User: A phenylalanine on a strand, just ahead of a glycine-rich tail, marks the site on my target, molybdopterin converting factor subunit 1 from Bacillota. How does my 87-residue minibinder meet it?

Target: MKIEVRLFAYFREGRDKKYFMEINKENITSRHILEELNIKVEEVAILLINGRDGKVDTLLKDGDVLSLFPPVGGG

Starting binder: SKAAVARYIRRVRDETLRELSRIERRHGVDLRRLKRGMRRAADVFLGEVAKAPESDGDALQDIVNALGVAVARRLRAAARIVRRAQQ

The two are predicted to dock like this:
Amino acid sequence: MKIEVRLFAYFREGRDKKYFMEINKENITSRHILEELNIKVEEVAILLINGRDGKVDTLLKDGDVLSLFPPVGGG
Amino acid sequence: SKAAVARYIRRVRDETLRELSRIERRHGVDLRRLKRGMRRAADVFLGEVAKAPESDGDALQDIVNALGVAVARRLRAAARIVRRAQQ
């Protein structure tokens, strides 16, 4: 399963803005992706799955795009 | 274009703030925290637009979609505050 992950704002500090992750497991959710990136669920203010508001425990499909926005900080 | 997206973000911000203010007046509730949060969210999104390459339409679309989520959440939170005040 291949997932594209896009990071915004301060999630990019110490990280790339985009990742392509290959995962050889079934029943993968955004929570698993966050664990791999060492991002806490509570740090994610907006989680988009293929451009739509998503839930952290929704099952992901091959080719899904996950976009992560943290809480607001100053600019 | 980035300029069009930035104008859109500012317009949506202002429209949302006006709607939250109408709700405050109509129901006698305090939505100042929600309004501050909307302003801060819009500032973050404007910053992300400024950083995005002009050619990165996917990033710009993600930012627009995230703005929609942020607005919807604040309007839903306002509705919850109104319901609690009516109990």
């Amino acid at each position: 399963m291949k997932i594209e992950v896009r990071l915004f704002a301060y999630f990019r500090e110490g990280r790339d803005k985009k990742y392509f992750m290959e995962i050889n497991k079934e029943n993968i959710t955004s929570r698993h992706i966050l664990e791999e990136l060492n991002i806490k669920v509570e740090e994610v203010a907006i989680l988009l799955i293929n451009g739509r508001d998503g839930k952290v425990d929704t099952l992901l499909k091959d080719g899904d795009v996950l976009s992560l926005f943290p809480p607001v900080g100053g600019g | 274009s980035k300029a069009a997206v930035a104008r859109y973000i500012r317009r949506v911000r202002d429209e949302t703030l006006r709607e939250l203010s109408r709700i405050e007046r109509r129901h006698g509730v305090d939505l100042r925290r929600l309004k501050r949060g909307m302003r801060r969210a819009a500032d973050v999104f404007l910053g992300e637009v400024a950083k995005a390459p002009e050619s990165d339409g996917d990033a710009l679309q993600d930012i627009v979609n995230a703005l929609g989520v942020a607005v919807a959440r604040r309007l839903r939170a306002a509705a919850r505050i109104v319901r609690r005040a009516q109990q």

Model: Every structure and binding outcome here comes from computation rather than experiment. That phenylalanine is target F69. The binder's second helix lies against it and target F8, A9, R12 and V72. The third helix runs from target R6 and F8 across to I46, G51 and D53.

User: Binder H27, in helix 1, has no steady contact with the target. Would H27F be predicted to bind less well than the starting design?

Model: No, comparable binding is predicted. The phenylalanine also stays clear of the target, which probably explains it. The starting design stays.

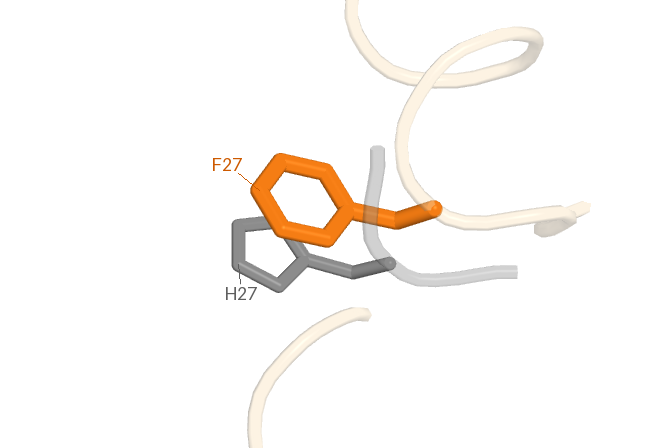
H27F is shown with the old side chain gray and the new one orange; target residues, blue in close-ups, are too distant to appear. In every panel, a dashed line is a polar contact in that particular model; the text goes by what most predictions agree on, which may be fewer bonds.

User: Binder S21, on the same helix, is also off the interface. Might S21A be expected to bind more poorly?

Model: No, predicted binding is similar. Alanine makes no lasting contact either, and the substitution is not kept.

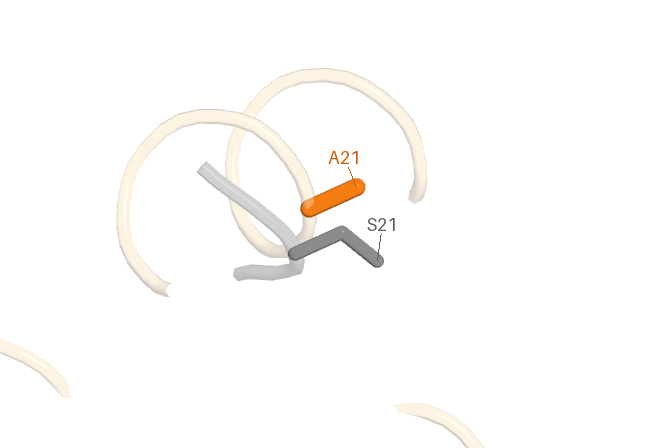
S21A is shown, with no target residue near enough to draw.

User: Binder V44, in helix 2, rests against target V72. Is binding worse or better with V44F?

Model: Much better, by prediction. F44 keeps target V72 and also reaches A9, F69 and P70, while binder A59 now meets target F8. The ring probably spans a nonpolar patch that valine is too short to cover. This candidate becomes the best design so far.

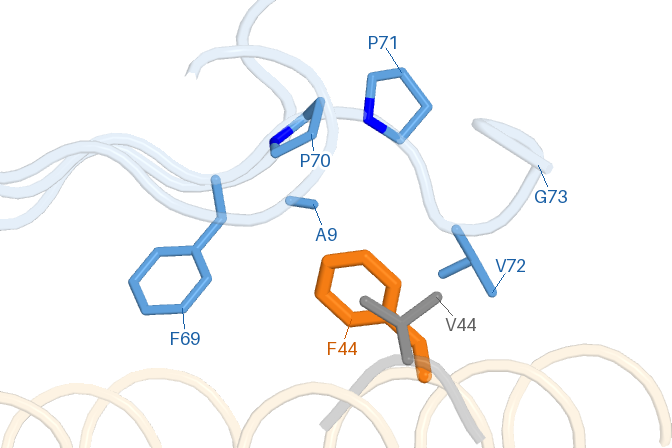
V44F is shown with target A9, F69, P70 and V72.

User: Binder F44 covers that patch, while D62 in helix 3 forms a salt bridge with target R6, touches F8 and hydrogen-bonds to S67. Does binding rise after F44W with D62E?

Model: No, predicted binding falls sharply. W44 touches the same residues, and E62 keeps target F8 and S67, but its bridge to R6 disappears, as does binder A59's contact with F8. The longer acid may misplace its charge, or tryptophan may crowd the patch; this pair cannot separate the two. Neither is kept.

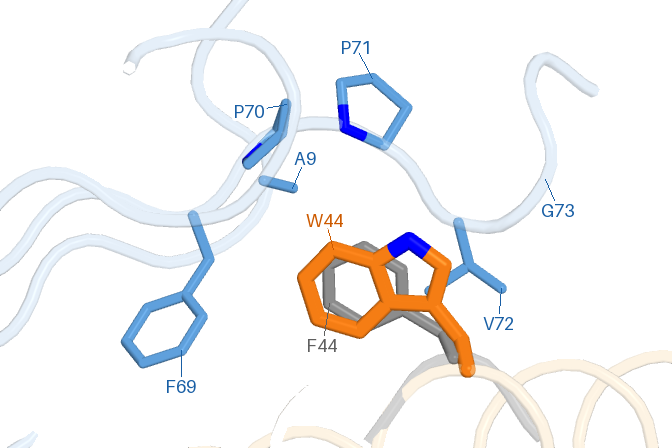
F44W is shown with target A9, F69, P70 and V72.

User: Binder F45, in helix 2, lies against target F69. Does F45I make the association less stable?

Model: Yes, the modelled association is far less stable. I45 has no steady target contact, suggesting that a hydrophobic side chain here also needs the ring's reach and shape. F45 stays.

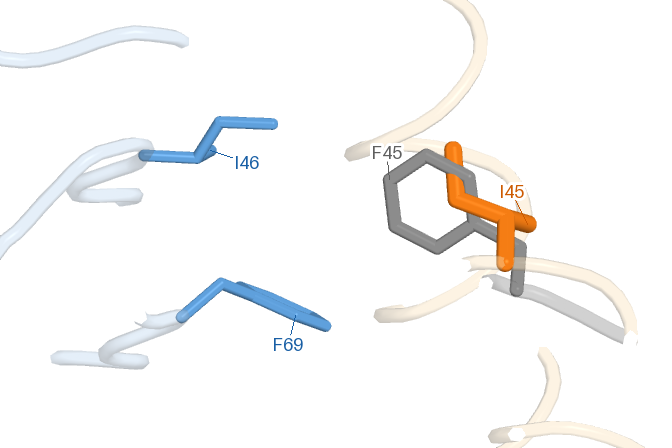
F45I is shown with target I46 and F69.

User: Binder E48, in helix 2, touches target A9 and hydrogen-bonds to its backbone, beside F44 on the nonpolar patch. Is F44K with E48Y worth synthesizing for tighter binding?

Model: No, it is predicted to bind far worse. K44 retains only target V72. Y48 reaches target A9, F69 and V72 but lacks the backbone hydrogen bond. Binder D58 also gains a salt bridge with target K18 while nearing the like-charged E4. Tyrosine's new packing apparently cannot offset the combined losses, and both substitutions are dropped.

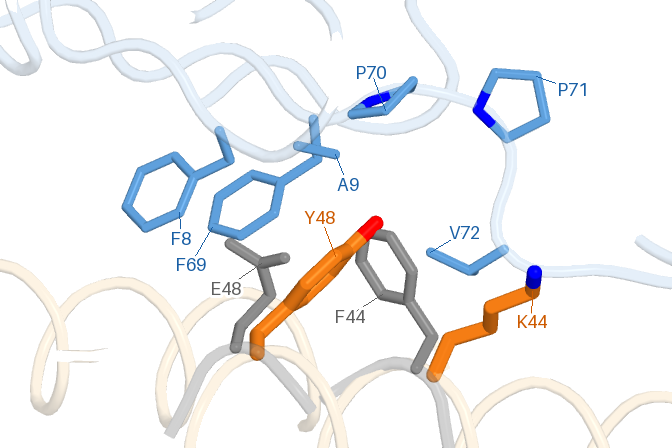
F44K and E48Y are shown with target F8, A9, F69, P70 and V72.

User: Binder R40, in helix 2, only grazes target V72. Would R40K be expected to bind less well than the best design so far?

Model: No, comparable binding is expected. Lysine gives up that marginal contact, which seems to contribute little. R40 remains.

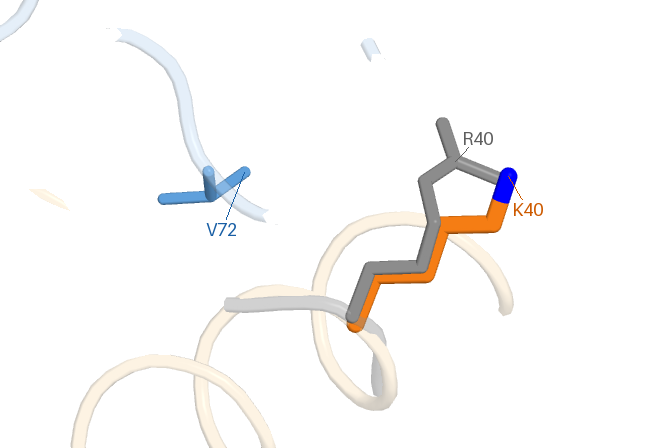
R40K is shown with target V72.

User: Binder R73, in helix 3, hydrogen-bonds to the backbone of target A45 and forms a salt bridge with D53. Might R73P be expected to bind more poorly?

Model: Yes, much poorer binding is expected. Proline makes neither interaction and, lacking a backbone amide hydrogen, may also disturb the helix. R73 stays.

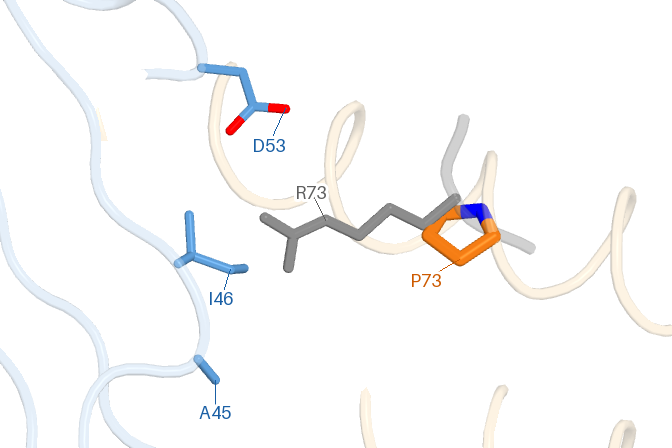
R73P is shown with target A45, I46 and D53.

User: Binder E48 holds the backbone of target A9, and binder D62 engages target R6, F8 and S67. Is binding worse or better with E48Q plus D62F?

Model: Far worse, by prediction. This candidate cannot be placed reliably on the target, so there are no contacts to explain the result. Removing the acid beside target R6 is a plausible cause, but neither substitution is isolated. Both are discarded.

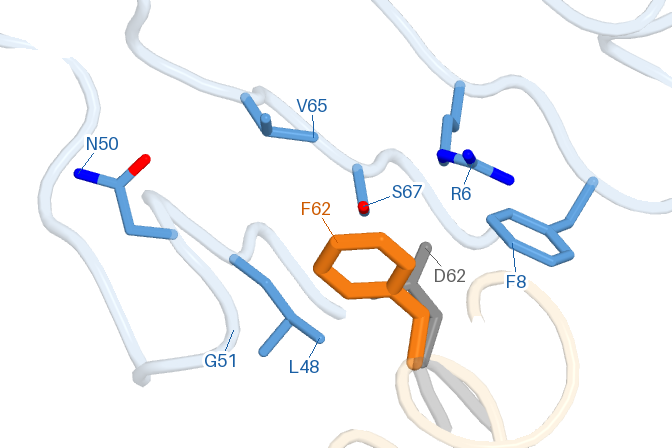
D62F is shown with target R6, F8, L48 and S67.

User: In helix 3, binder D58 lies against target R6 and forms a salt bridge with it, while binder A59 touches target F8. Determine whether binding rises after D58Y with A59E.

Model: Yes, predicted binding rises. Y58 still leans on target R6, without the salt bridge, while E59 keeps target F8 and pairs with R12. The new charge pair may help, as may tyrosine's broad face against arginine, but the credit cannot be divided. Both carry forward with F44 in the best design so far.

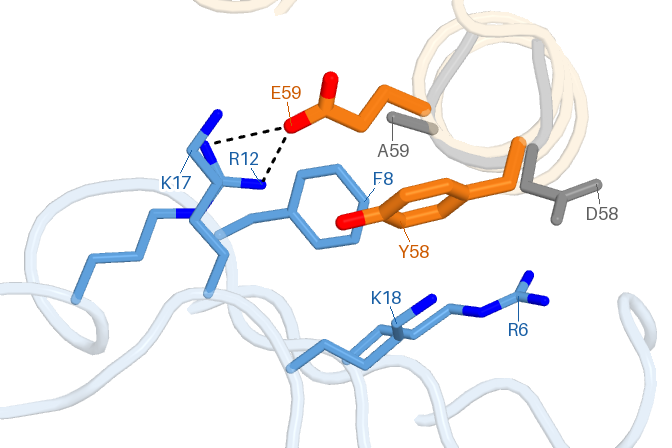
D58Y and A59E are shown with target R6, F8, R12, K17 and K18.

User: Binder R73 still links to target D53 and the A45 backbone. Does R73F make the association less stable?

Model: Yes, it is computed to be less stable. F73 finds no steady partner. Phenylalanine can sit in a helix, so the loss likely reflects arginine's missing charge and hydrogen bond. R73 is retained.

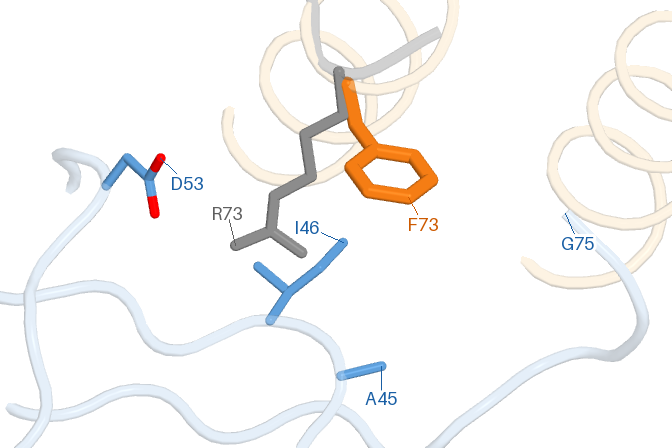
R73F is shown with target A45, I46, D53 and G75.

User: Binder I63, in helix 3, just brushes target F8 and F69. Is I63W worth synthesizing if my goal is tighter binding?

Model: No, it is expected to bind worse. W63 presses on both rings, but binder F45 loses target F69, and binder E48 loses its hydrogen bond to target A9. The added bulk seems to displace useful neighbours, so I63 stays.

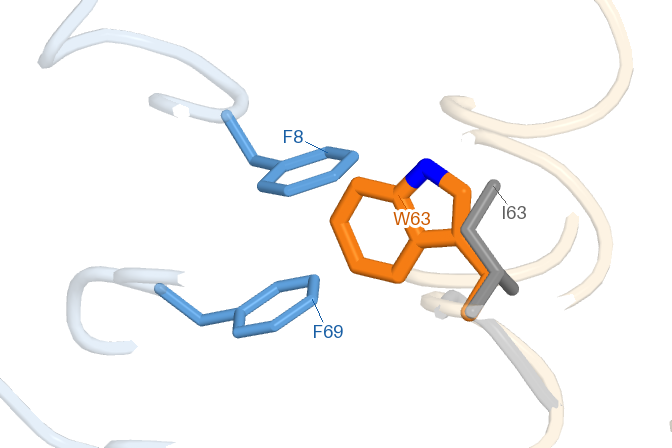
I63W is shown with target F8 and F69.

User: Binder V69, in helix 3, sits against target I46 and D53. Would V69K be predicted to bind less well?

Model: Yes, far weaker binding is predicted, and no dependable bound arrangement emerges. Although target D53 offers an opposite charge, a long, charged side chain may fit badly against nonpolar I46. That is conjecture without contacts to inspect. Valine stays.

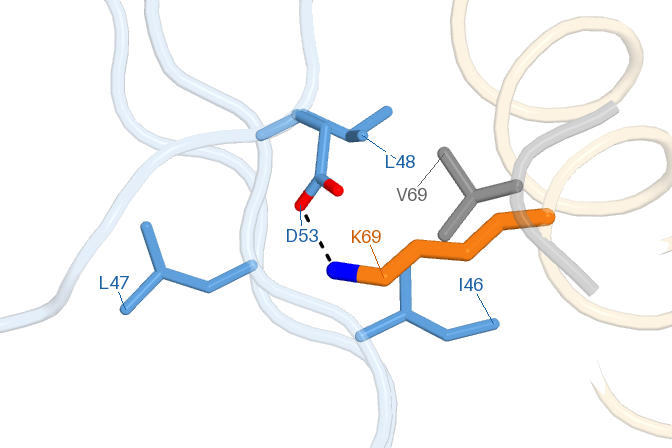
V69K is shown with target I46, L47, L48 and D53.

User: Binder F44 now touches target A9, F69 and V72, and binder V69 still meets target I46 and D53. Might F44I with V69F be expected to bind more poorly?

Model: Yes, much poorer binding is expected, with the binder's placement too uncertain to read contacts. Isoleucine may underfill one patch while phenylalanine overfills the other, though either could dominate. Neither carries forward.

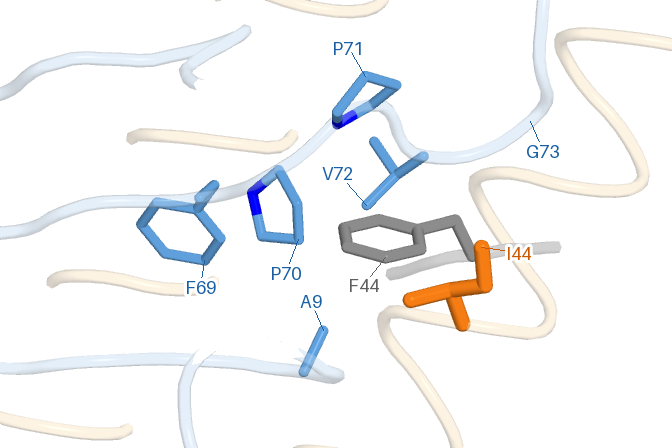
F44I is shown with target A9, F69, P70 and V72.

User: Binder K51, in helix 2, skims target A9, part of the patch under binder F44. Is binding worse or better with F44L plus K51T?

Model: Much worse in the predictions. L44 reaches only target V72, and T51 has no steady contact. Binder R40 settles against target V72, and binder E48 gains target F8 and a salt bridge with R12, without rescuing the candidate. The lost ring is the likelier cause, though it is not isolated. The pair is dropped.

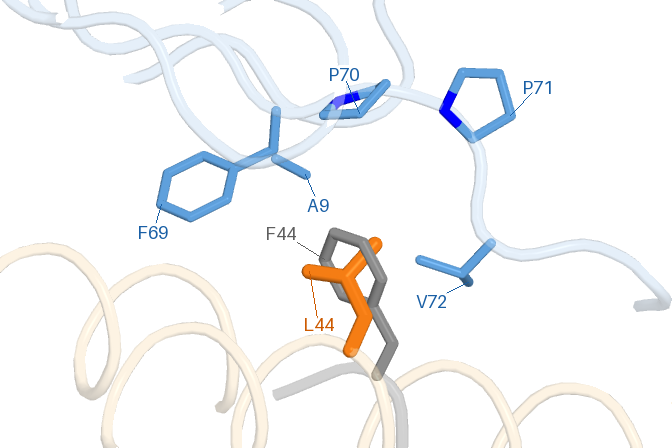
F44L is shown with target A9, F69, P70, P71 and V72.

User: Binder F45 still rests on target F69. Does binding rise after F45N?

Model: No, predicted binding falls steeply. N45 loses the contact, although binder F44 picks up target P70. As with isoleucine, the likely cost is losing the packing of one ring on another. F45 stays.

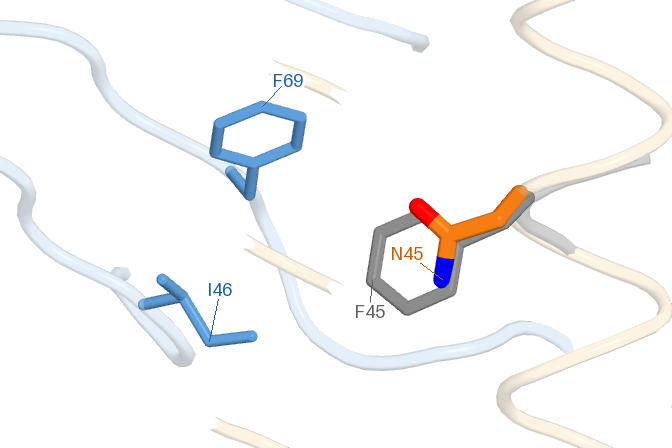
F45N is shown with target I46 and F69.

User: Binder N65, in helix 3, touches target G51 and hydrogen-bonds to its backbone, while binder F45 meets target F69. Does F45V with N65Q make the association less stable?

Model: Yes, the modelled association is much less stable. V45 has no steady contact, and Q65 only grazes target L48 and G51, without the hydrogen bond. The other substitutions at binder position 45 suggest that losing the ring could suffice, leaving glutamine's share unknown. Neither is kept.

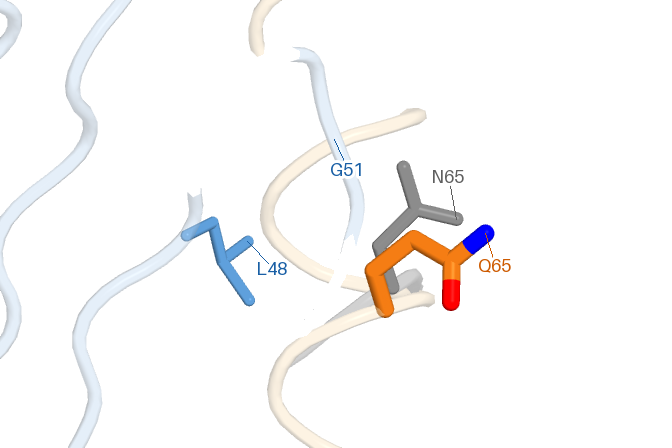
N65Q is shown with target L48 and G51.

User: Which design is best overall?

Model: The one carrying V44F, D58Y and A59E. It is predicted to bind far better than the start, with a confidently modelled interface.

Final binder: SKAAVARYIRRVRDETLRELSRIERRHGVDLRRLKRGMRRAADFFLGEVAKAPESDGYELQDIVNALGVAVARRLRAAARIVRRAQQ

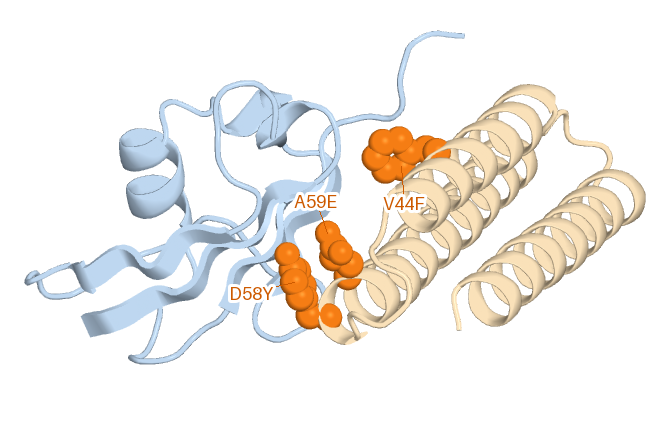
The final complex shows the target pale blue and the binder pale orange, with the V44F, D58Y and A59E side chains as orange spheres.

User: What does this target want from a binder?

Model: The predictions favor phenylalanines at binder positions 44 and 45, the first covering target A9, F69 and V72, the second meeting F69. Beside them, they favor compact nonpolar side chains, with binder A66 and V69 against target I46.

Polar contacts surround that core. Binder R73 pairs with target D53 and bonds to the A45 backbone. Binder D62 engages target R6 and S67, while binder E48 and N65 bond to the backbones of target A9 and G51. Binder Y58 lies on target R6, and binder E59 pairs with target R12. Apart from R73, the evidence for these comes from paired substitutions, so their individual worth is less certain.

The predictions argue against removing either ring or the arginine at binder position 73, putting tryptophan at 63 or placing lysine at 69. They are indifferent to the substitutions tried at 21, 27 and 40. Added bulk is favored where it reaches uncovered target surface and leaves neighbouring contacts intact.